The target is adenosylmethionine decarboxylase: MEKKFMDSEKVEYGFGQHLILDGYGCNREKLMDLDFIYNFLSEYPSQINMTKIMPPYVFKYYAPVPEDWGISGFVIIAESHISIHTFPEKLYMSVDIFSCKPFDVDKAIEDISRLFEVQKSEIRLLDRGHEFPRSIRAVERFIRTERNQLAV

The starting design is a 63-residue minibinder: DEEVERFLRWLRDYARRLIEAADANGGEFTDRQFNLFWALYDEFRRFLGPGYTPADFIREARQ

The site has two main parts. The target's strands present Tyr57, Phe59, Phe74, Ile76, His81 and His85, a largely aromatic face covered by the binder's first two helices. Beside it, a target loop and helix carrying Phe132, Arg134, Ile136 and Val139 meet the binder's first connecting loop and helices 2 and 3.

All structures and changes in binding here are computed from models of the complex, and none is measured. Each mutant is made from, and compared with, the incumbent, the best design so far.

## Mutant 1: positions 28 and 46

Glu28 to Ala with Arg46 to His leaves predicted binding about the same. The loop alanine gives up most of the packing on target Ser135, while the histidine in helix 2 keeps arginine's hydrogen bond and packing with target His85. Neither long side chain seems essential, and the starting design remains the incumbent.

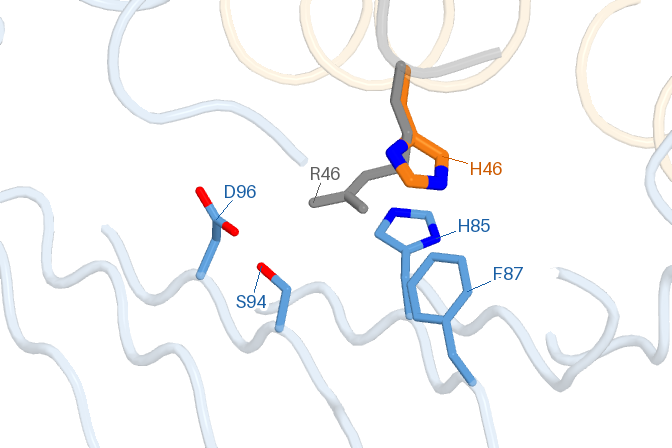
Arg46 to His near target His85 and Asp96, with the old side chain gray, the new one orange and target residues blue. Throughout, dashed lines are the polar contacts of just the one model drawn; the description keeps to bonds found in a majority of the models.

## Mutant 2: position 36

Leu36 to Ile, in helix 2, is computed to be neutral and is not kept. Leucine touches target Phe74 and Ile76, whereas isoleucine, branched closer to the backbone, reaches only Ile76. New salt bridges from binder Asp42 and Arg46 may offset the loss.

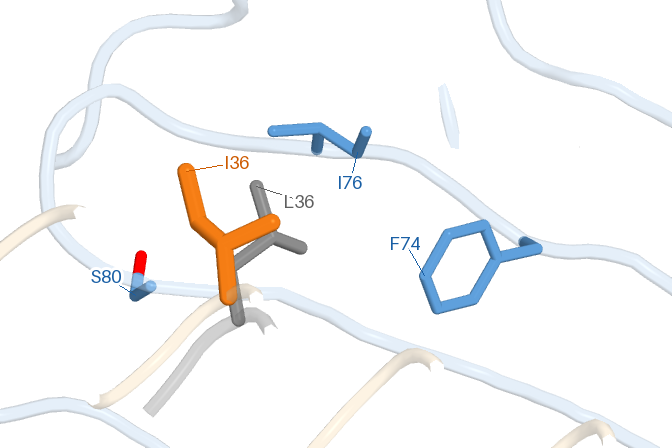
Leu36 to Ile beside target Phe74, Ile76 and Ser80.

## Mutant 3: position 39

Ala39 to Trp gives a poorer predicted binder. The alanine in helix 2 rests against target His81, probably leaving little room for an indole ring. The mutant has no reliable modelled pose, so crowding remains an inference, and alanine stays.

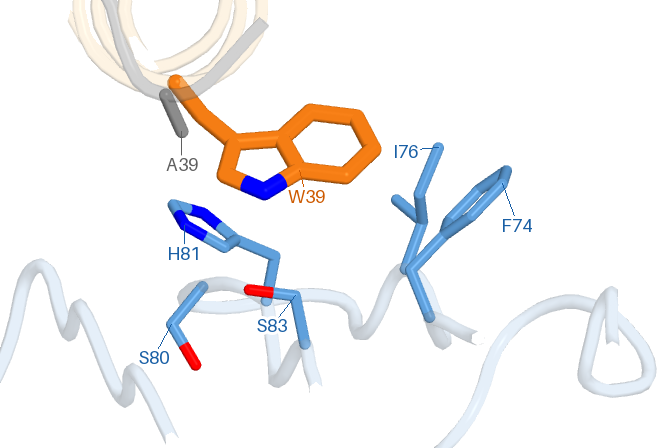
Ala39 to Trp with target Phe74, His81 and Ser83.

## Mutant 4: position 34

With Phe34 to Ala, the calculation is essentially indifferent, and the incumbent stands. The ring on helix 2 lies against target Gly129, Phe132 and Arg134, while alanine only grazes Arg134. A side chain can evidently touch a broad patch yet add little net predicted benefit.

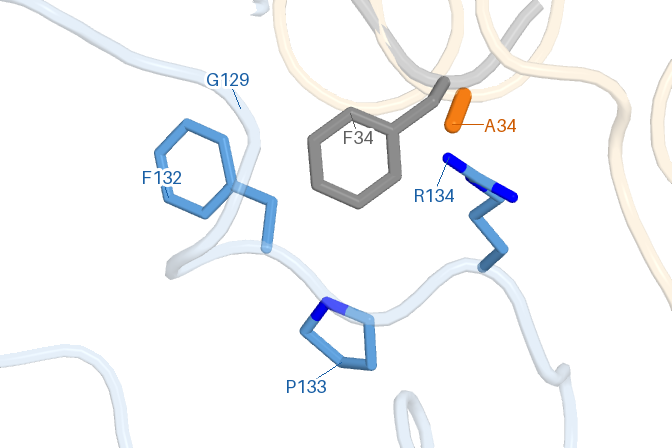
Phe34 to Ala beside target Gly129, Phe132 and Arg134.

## Mutant 5: positions 43 and 46

Glu43 to Met with Arg46 to Asn is strongly disfavored by the calculation and is dropped. Both original helix 2 residues hydrogen-bond to target His85, and Glu43 also touches target Phe74. The mutant cannot be placed confidently. Methionine lacks glutamate's polar tip and asparagine is short, so His85 may lose its partners, though neither swap can be blamed separately.

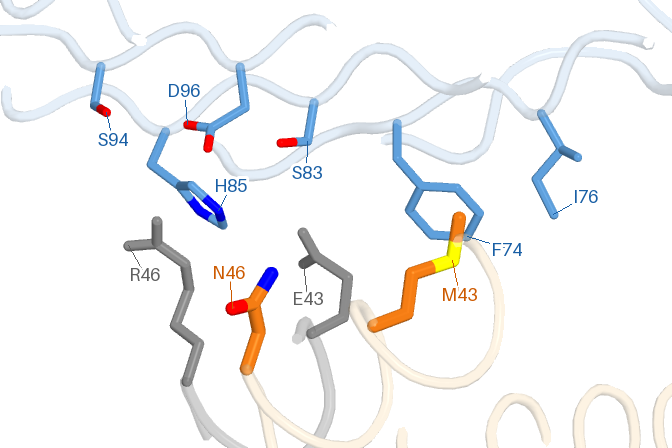
Glu43 to Met and Arg46 to Asn near target Phe74 and His85.

## Mutant 6: positions 6 and 47

Arg6 to Ile with Phe47 to Asn is computed to be unfavorable, so neither is kept. Arg6, in helix 1, only brushes target Tyr57, but Phe47, in helix 2, covers target Phe59 and His85. Losing that aromatic cover is a plausible cause, although there is no dependable pose to check.

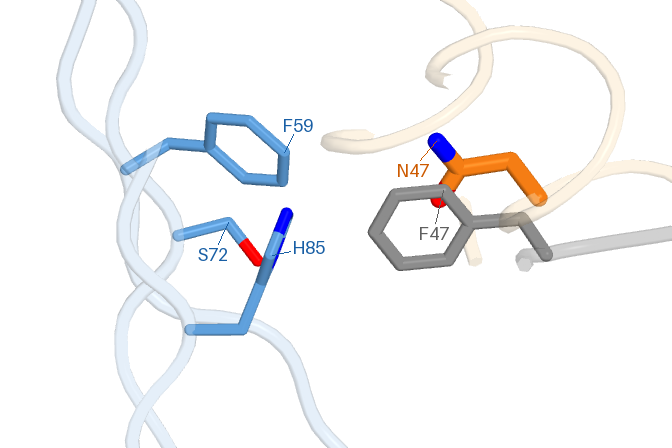
Phe47 to Asn with target Phe59, Ser72 and His85.

## Mutant 7: positions 34 and 47

Combining Phe34 to Ala with Phe47 to Trp produces a better predicted binder and a new incumbent. Tryptophan holds on to target Phe59 and exchanges target His85 for Tyr61, while Ala34 again skims target Arg134. Because the alanine swap was neutral alone, the gain probably comes from the larger ring spanning two target aromatics.

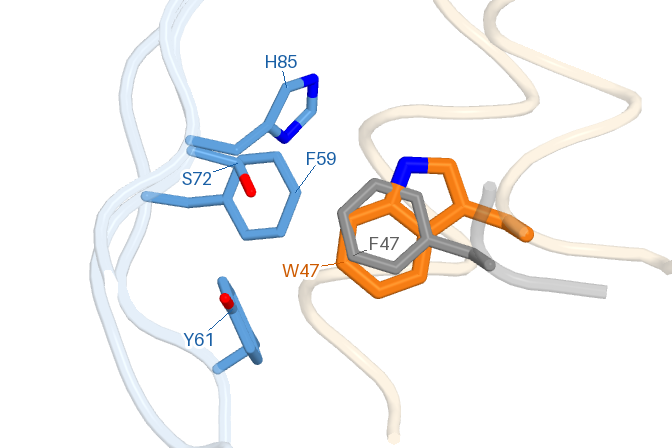
Phe47 to Trp with target Phe59, Tyr61 and His85.

## Mutant 8: positions 29 and 32

After Phe29 to Tyr and Arg32 to Tyr, the modelled interface deteriorates, and both are discarded. Loop residue 29 keeps its backbone hydrogen bond to target Arg134 and its packing on Arg134 and Ile136. Residue 32, in helix 2, touches target Glu79 either way. The contacts do not explain the decline.

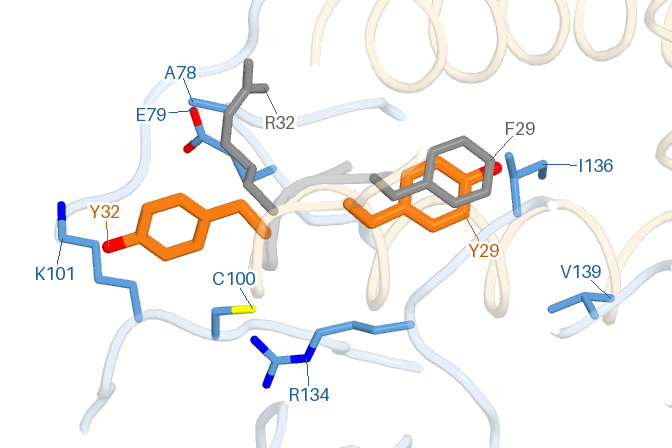
Arg32 to Tyr and Phe29 to Tyr near target Glu79, Arg134 and Ile136.

## Mutant 9: positions 10 and 47

Trp10 to Ile with Trp47 to Val makes a far poorer predicted binder. From helix 1, Trp10 spreads over target Met54, Tyr57, Phe74 and Ile76, but isoleucine retains only Tyr57. Val47 no longer reaches target Phe59 or Tyr61. The replacements are hydrophobic but apparently too small for this broad face, and both tryptophans stay.

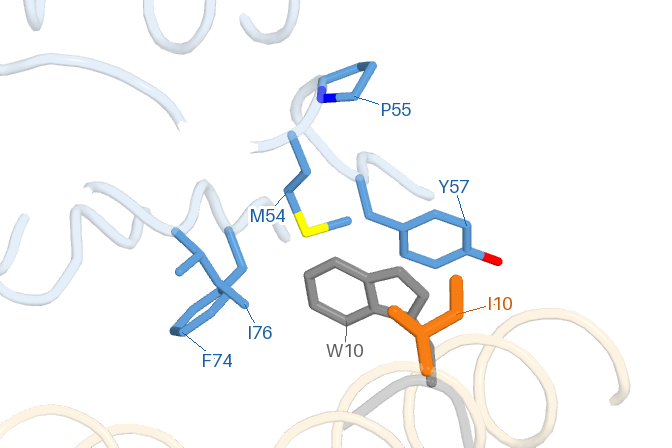
Trp10 to Ile with target Met54, Tyr57, Phe74 and Ile76.

## Mutant 10: positions 14 and 38

Tyr14 to Met with Trp38 to Phe is favored by the calculation, and both swaps are carried forward. Met14, in helix 1, preserves the packing on target Met54 and Ile76. Phe38, in helix 2, still meets target Phe132, Pro133, Val139 and Phe142, but loses tryptophan's hydrogen bond to the Pro133 backbone. The smaller, nonpolar side chains may fit more comfortably, though their separate contributions are unknown.

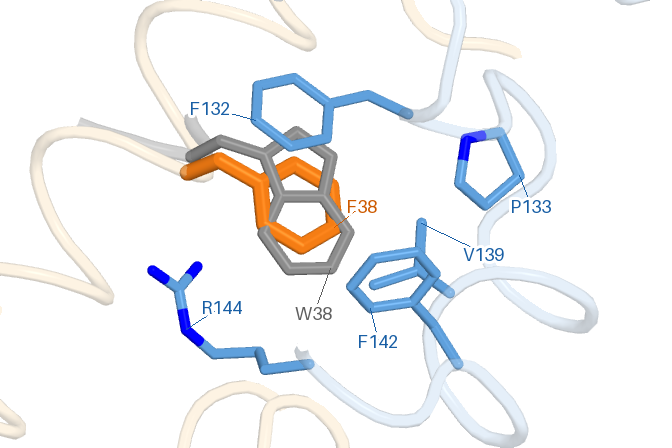
Trp38 to Phe among target Phe132, Pro133, Val139 and Phe142.

## Mutant 11: position 44

When Phe44 to Ala is applied, the modelled interface improves, and this mutant becomes the incumbent. Neither side chain at this helix 2 position touches the target consistently, so contacts offer no explanation. An indirect effect on how the binder's helices settle together is possible.

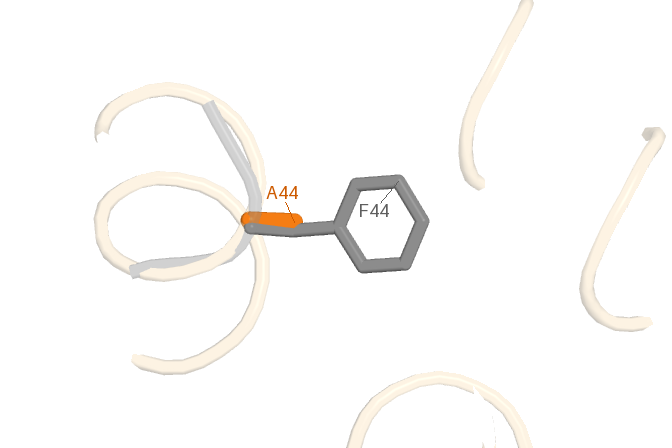
Phe44 to Ala, with no target residue close enough to draw.

## Mutant 12: position 35

Asn35 to Phe is computed to be unfavorable and is set aside. The asparagine in helix 2 touches target Phe98, and the ring adds target Phe15, Gly16, Cys100, Gly129 and Phe132. More contact need not mean a better fit: the ring may crowd this recess or bury backbone groups that need hydrogen bonds.

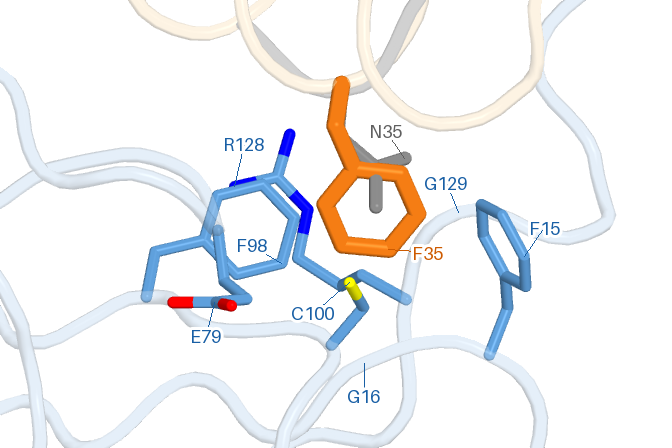
Asn35 to Phe near target Phe15, Phe98, Cys100 and Gly129.

## Mutant 13: positions 28 and 31

Glu28 to Ile with Asp31 to Asn yields a poorer predicted binder, leaving the incumbent in place. Residue 28 still lies against target Ser135, but neutral Asn31, early in helix 2, loses the salt bridge to target Arg134. Since an earlier mutant tolerated alanine at 28, the missing charge at 31 is the likelier cause.

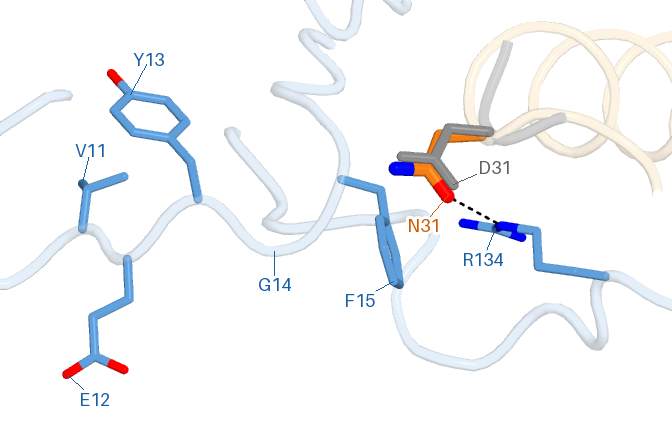
Asp31 to Asn beside target Phe15 and Arg134.

## Mutant 14: positions 38 and 62

Phe38 to Tyr with Arg62 to Met is disfavored by the calculation and goes no further. Tyr38 hydrogen-bonds to target Arg128 and keeps Phe132, but leaves target Pro133, Val139 and Phe142. In helix 3, residue 62 loses only a faint contact with target Ile136. The hydroxyl may draw the ring away from its hydrophobic seat.

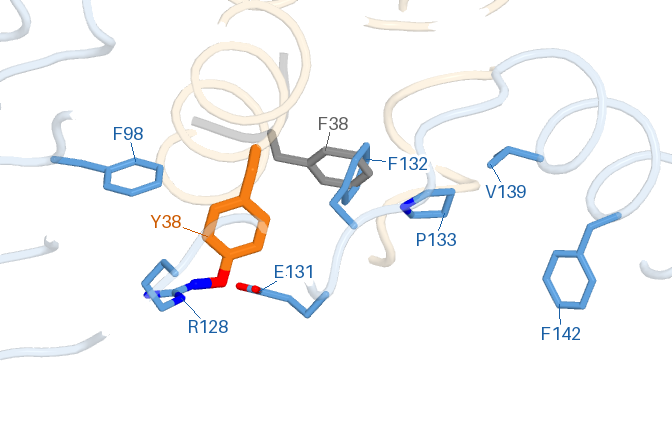
Phe38 to Tyr with target Arg128, Phe132, Val139 and Phe142.

## Mutant 15: positions 29 and 31

With Phe29 to Asp and Asp31 to Gln, the modelled interface deteriorates, and the incumbent holds. The binder shifts, with Asp29 hydrogen-bonding to the backbone of target Ile136 and Arg137. The backbone bonds from binder residues 27 and 29 disappear, as do the packing of 29 on target Val139 and the salt bridge from 31 to target Arg134. The new polar contacts apparently cannot repay those losses.

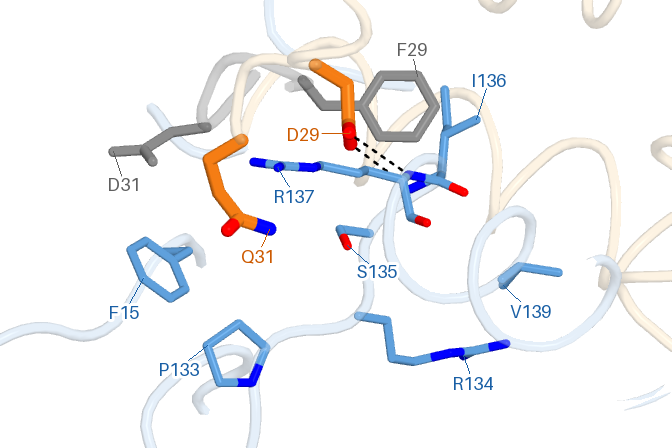
Phe29 to Asp and Asp31 to Gln near target Arg134, Ile136 and Arg137.

## Mutant 16: positions 23 and 58

Asp23 to Tyr with Ile58 to Trp is computed to be highly unfavorable, and neither is retained. Tyr23, in helix 1, gains packing on target Ile136 and a hydrogen bond to target Glu140. In helix 3, Ile58 touches target Val139 and Glu140, whereas tryptophan meets Phe132, Ile136, Val139 and Ile143. Binder Phe29, Phe37 and Phe38 all lose target Val139, suggesting that the added bulk disrupts an existing cluster.

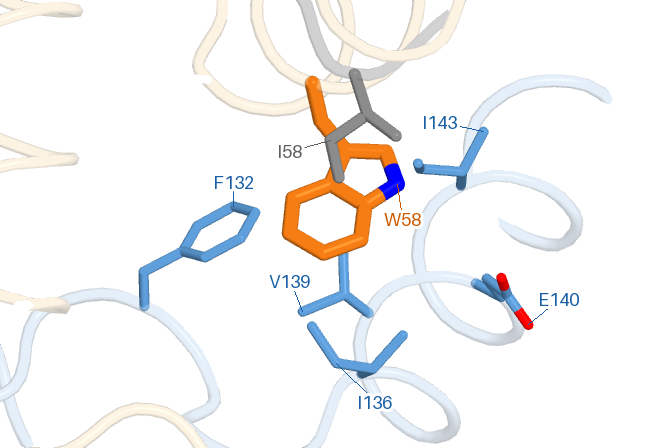
Ile58 to Trp with target Phe132, Ile136, Val139 and Ile143.

## Mutant 17: position 29

On its own, Phe29 to Gln gives a poorer predicted binder, so phenylalanine stays. Glutamine keeps the backbone bond to target Arg134 and contact with Ile136, but no longer packs against target Arg134 or Val139. Backbone pairing therefore seems insufficient without the ring's nonpolar surface.

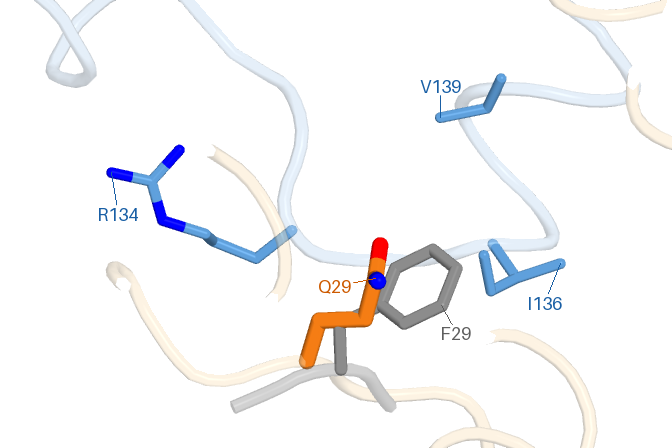
Phe29 to Gln beside target Arg134, Ile136 and Val139.

## Mutant 18: positions 27 and 39

Gly27 to Tyr with Ala39 to Tyr is heavily disfavored by the calculation and is dropped. Loop residue 27 keeps its backbone bond to target Ile136 and adds packing there. Tyr39 extends beyond target His81 to Phe98 and hydrogen-bonds to target His18, while binder Asp42 loses its salt bridge to target Arg128. Crowding at 39 would fit the earlier tryptophan result, though losing glycine's flexibility may also matter.

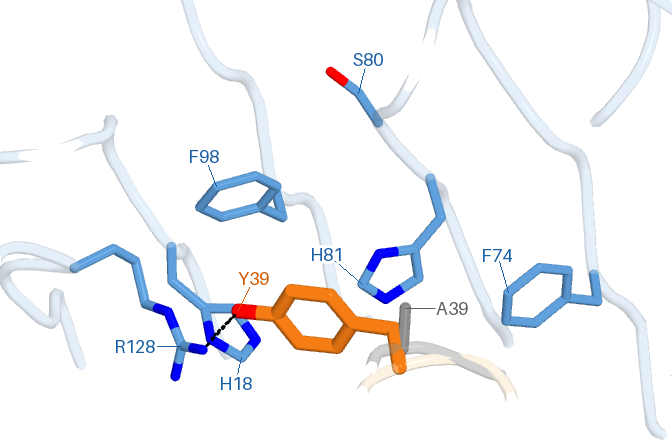
Ala39 to Tyr among target His18, His81, Phe98 and Arg128.

## The final design and its lessons

The overall best is mutant 11, a far better predicted binder than the start, with a confidently modelled interface. It carries Tyr14 to Met, Phe34 to Ala, Trp38 to Phe, Phe44 to Ala and Phe47 to Trp.

Its sequence is: DEEVERFLRWLRDMARRLIEAADANGGEFTDRQANLFFALYDEARRWLGPGYTPADFIREARQ

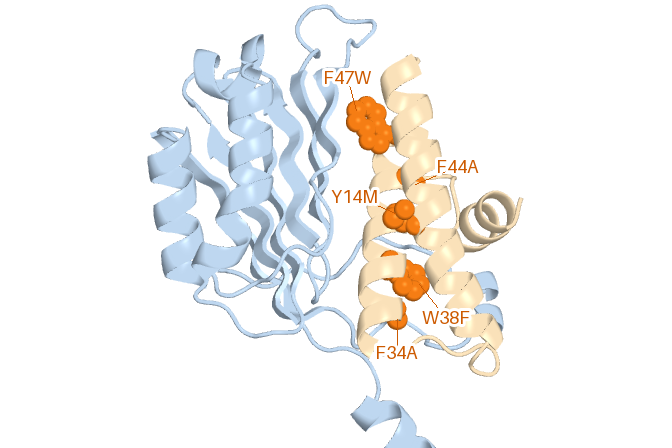
The final complex, with the target pale blue, the binder pale orange and side chains that differ from the start as orange spheres.

On the target's strands, the predictions favor broad hydrophobic cover: binder Phe7 and Trp10 over target Tyr57 and Phe74, Met14 against target Met54 and Ile76, and Trp47 across target Phe59 and Tyr61. Around target Val139, they favor a closely fitted nonpolar cluster of binder Phe29, Phe38 and Ile58. Alanine suffices at binder position 34 and is preferred to phenylalanine at 44.

The favored designs also keep specific polar links. The backbones of binder Gly27 and Phe29 pair with target Ile136 and Arg134, binder Asp31 and Asp42 form salt bridges with target Arg134 and Arg128, and binder Glu43 and Arg46 hydrogen-bond to target His85.

The calculations argue against large rings at binder positions 35 and 39 and a polar replacement for Phe29. Less certainly, because the swaps came in pairs, they also discourage small side chains at 10 and 47, tyrosine at 29 or 38, tryptophan at 58, and removing the acids at 31 and 43.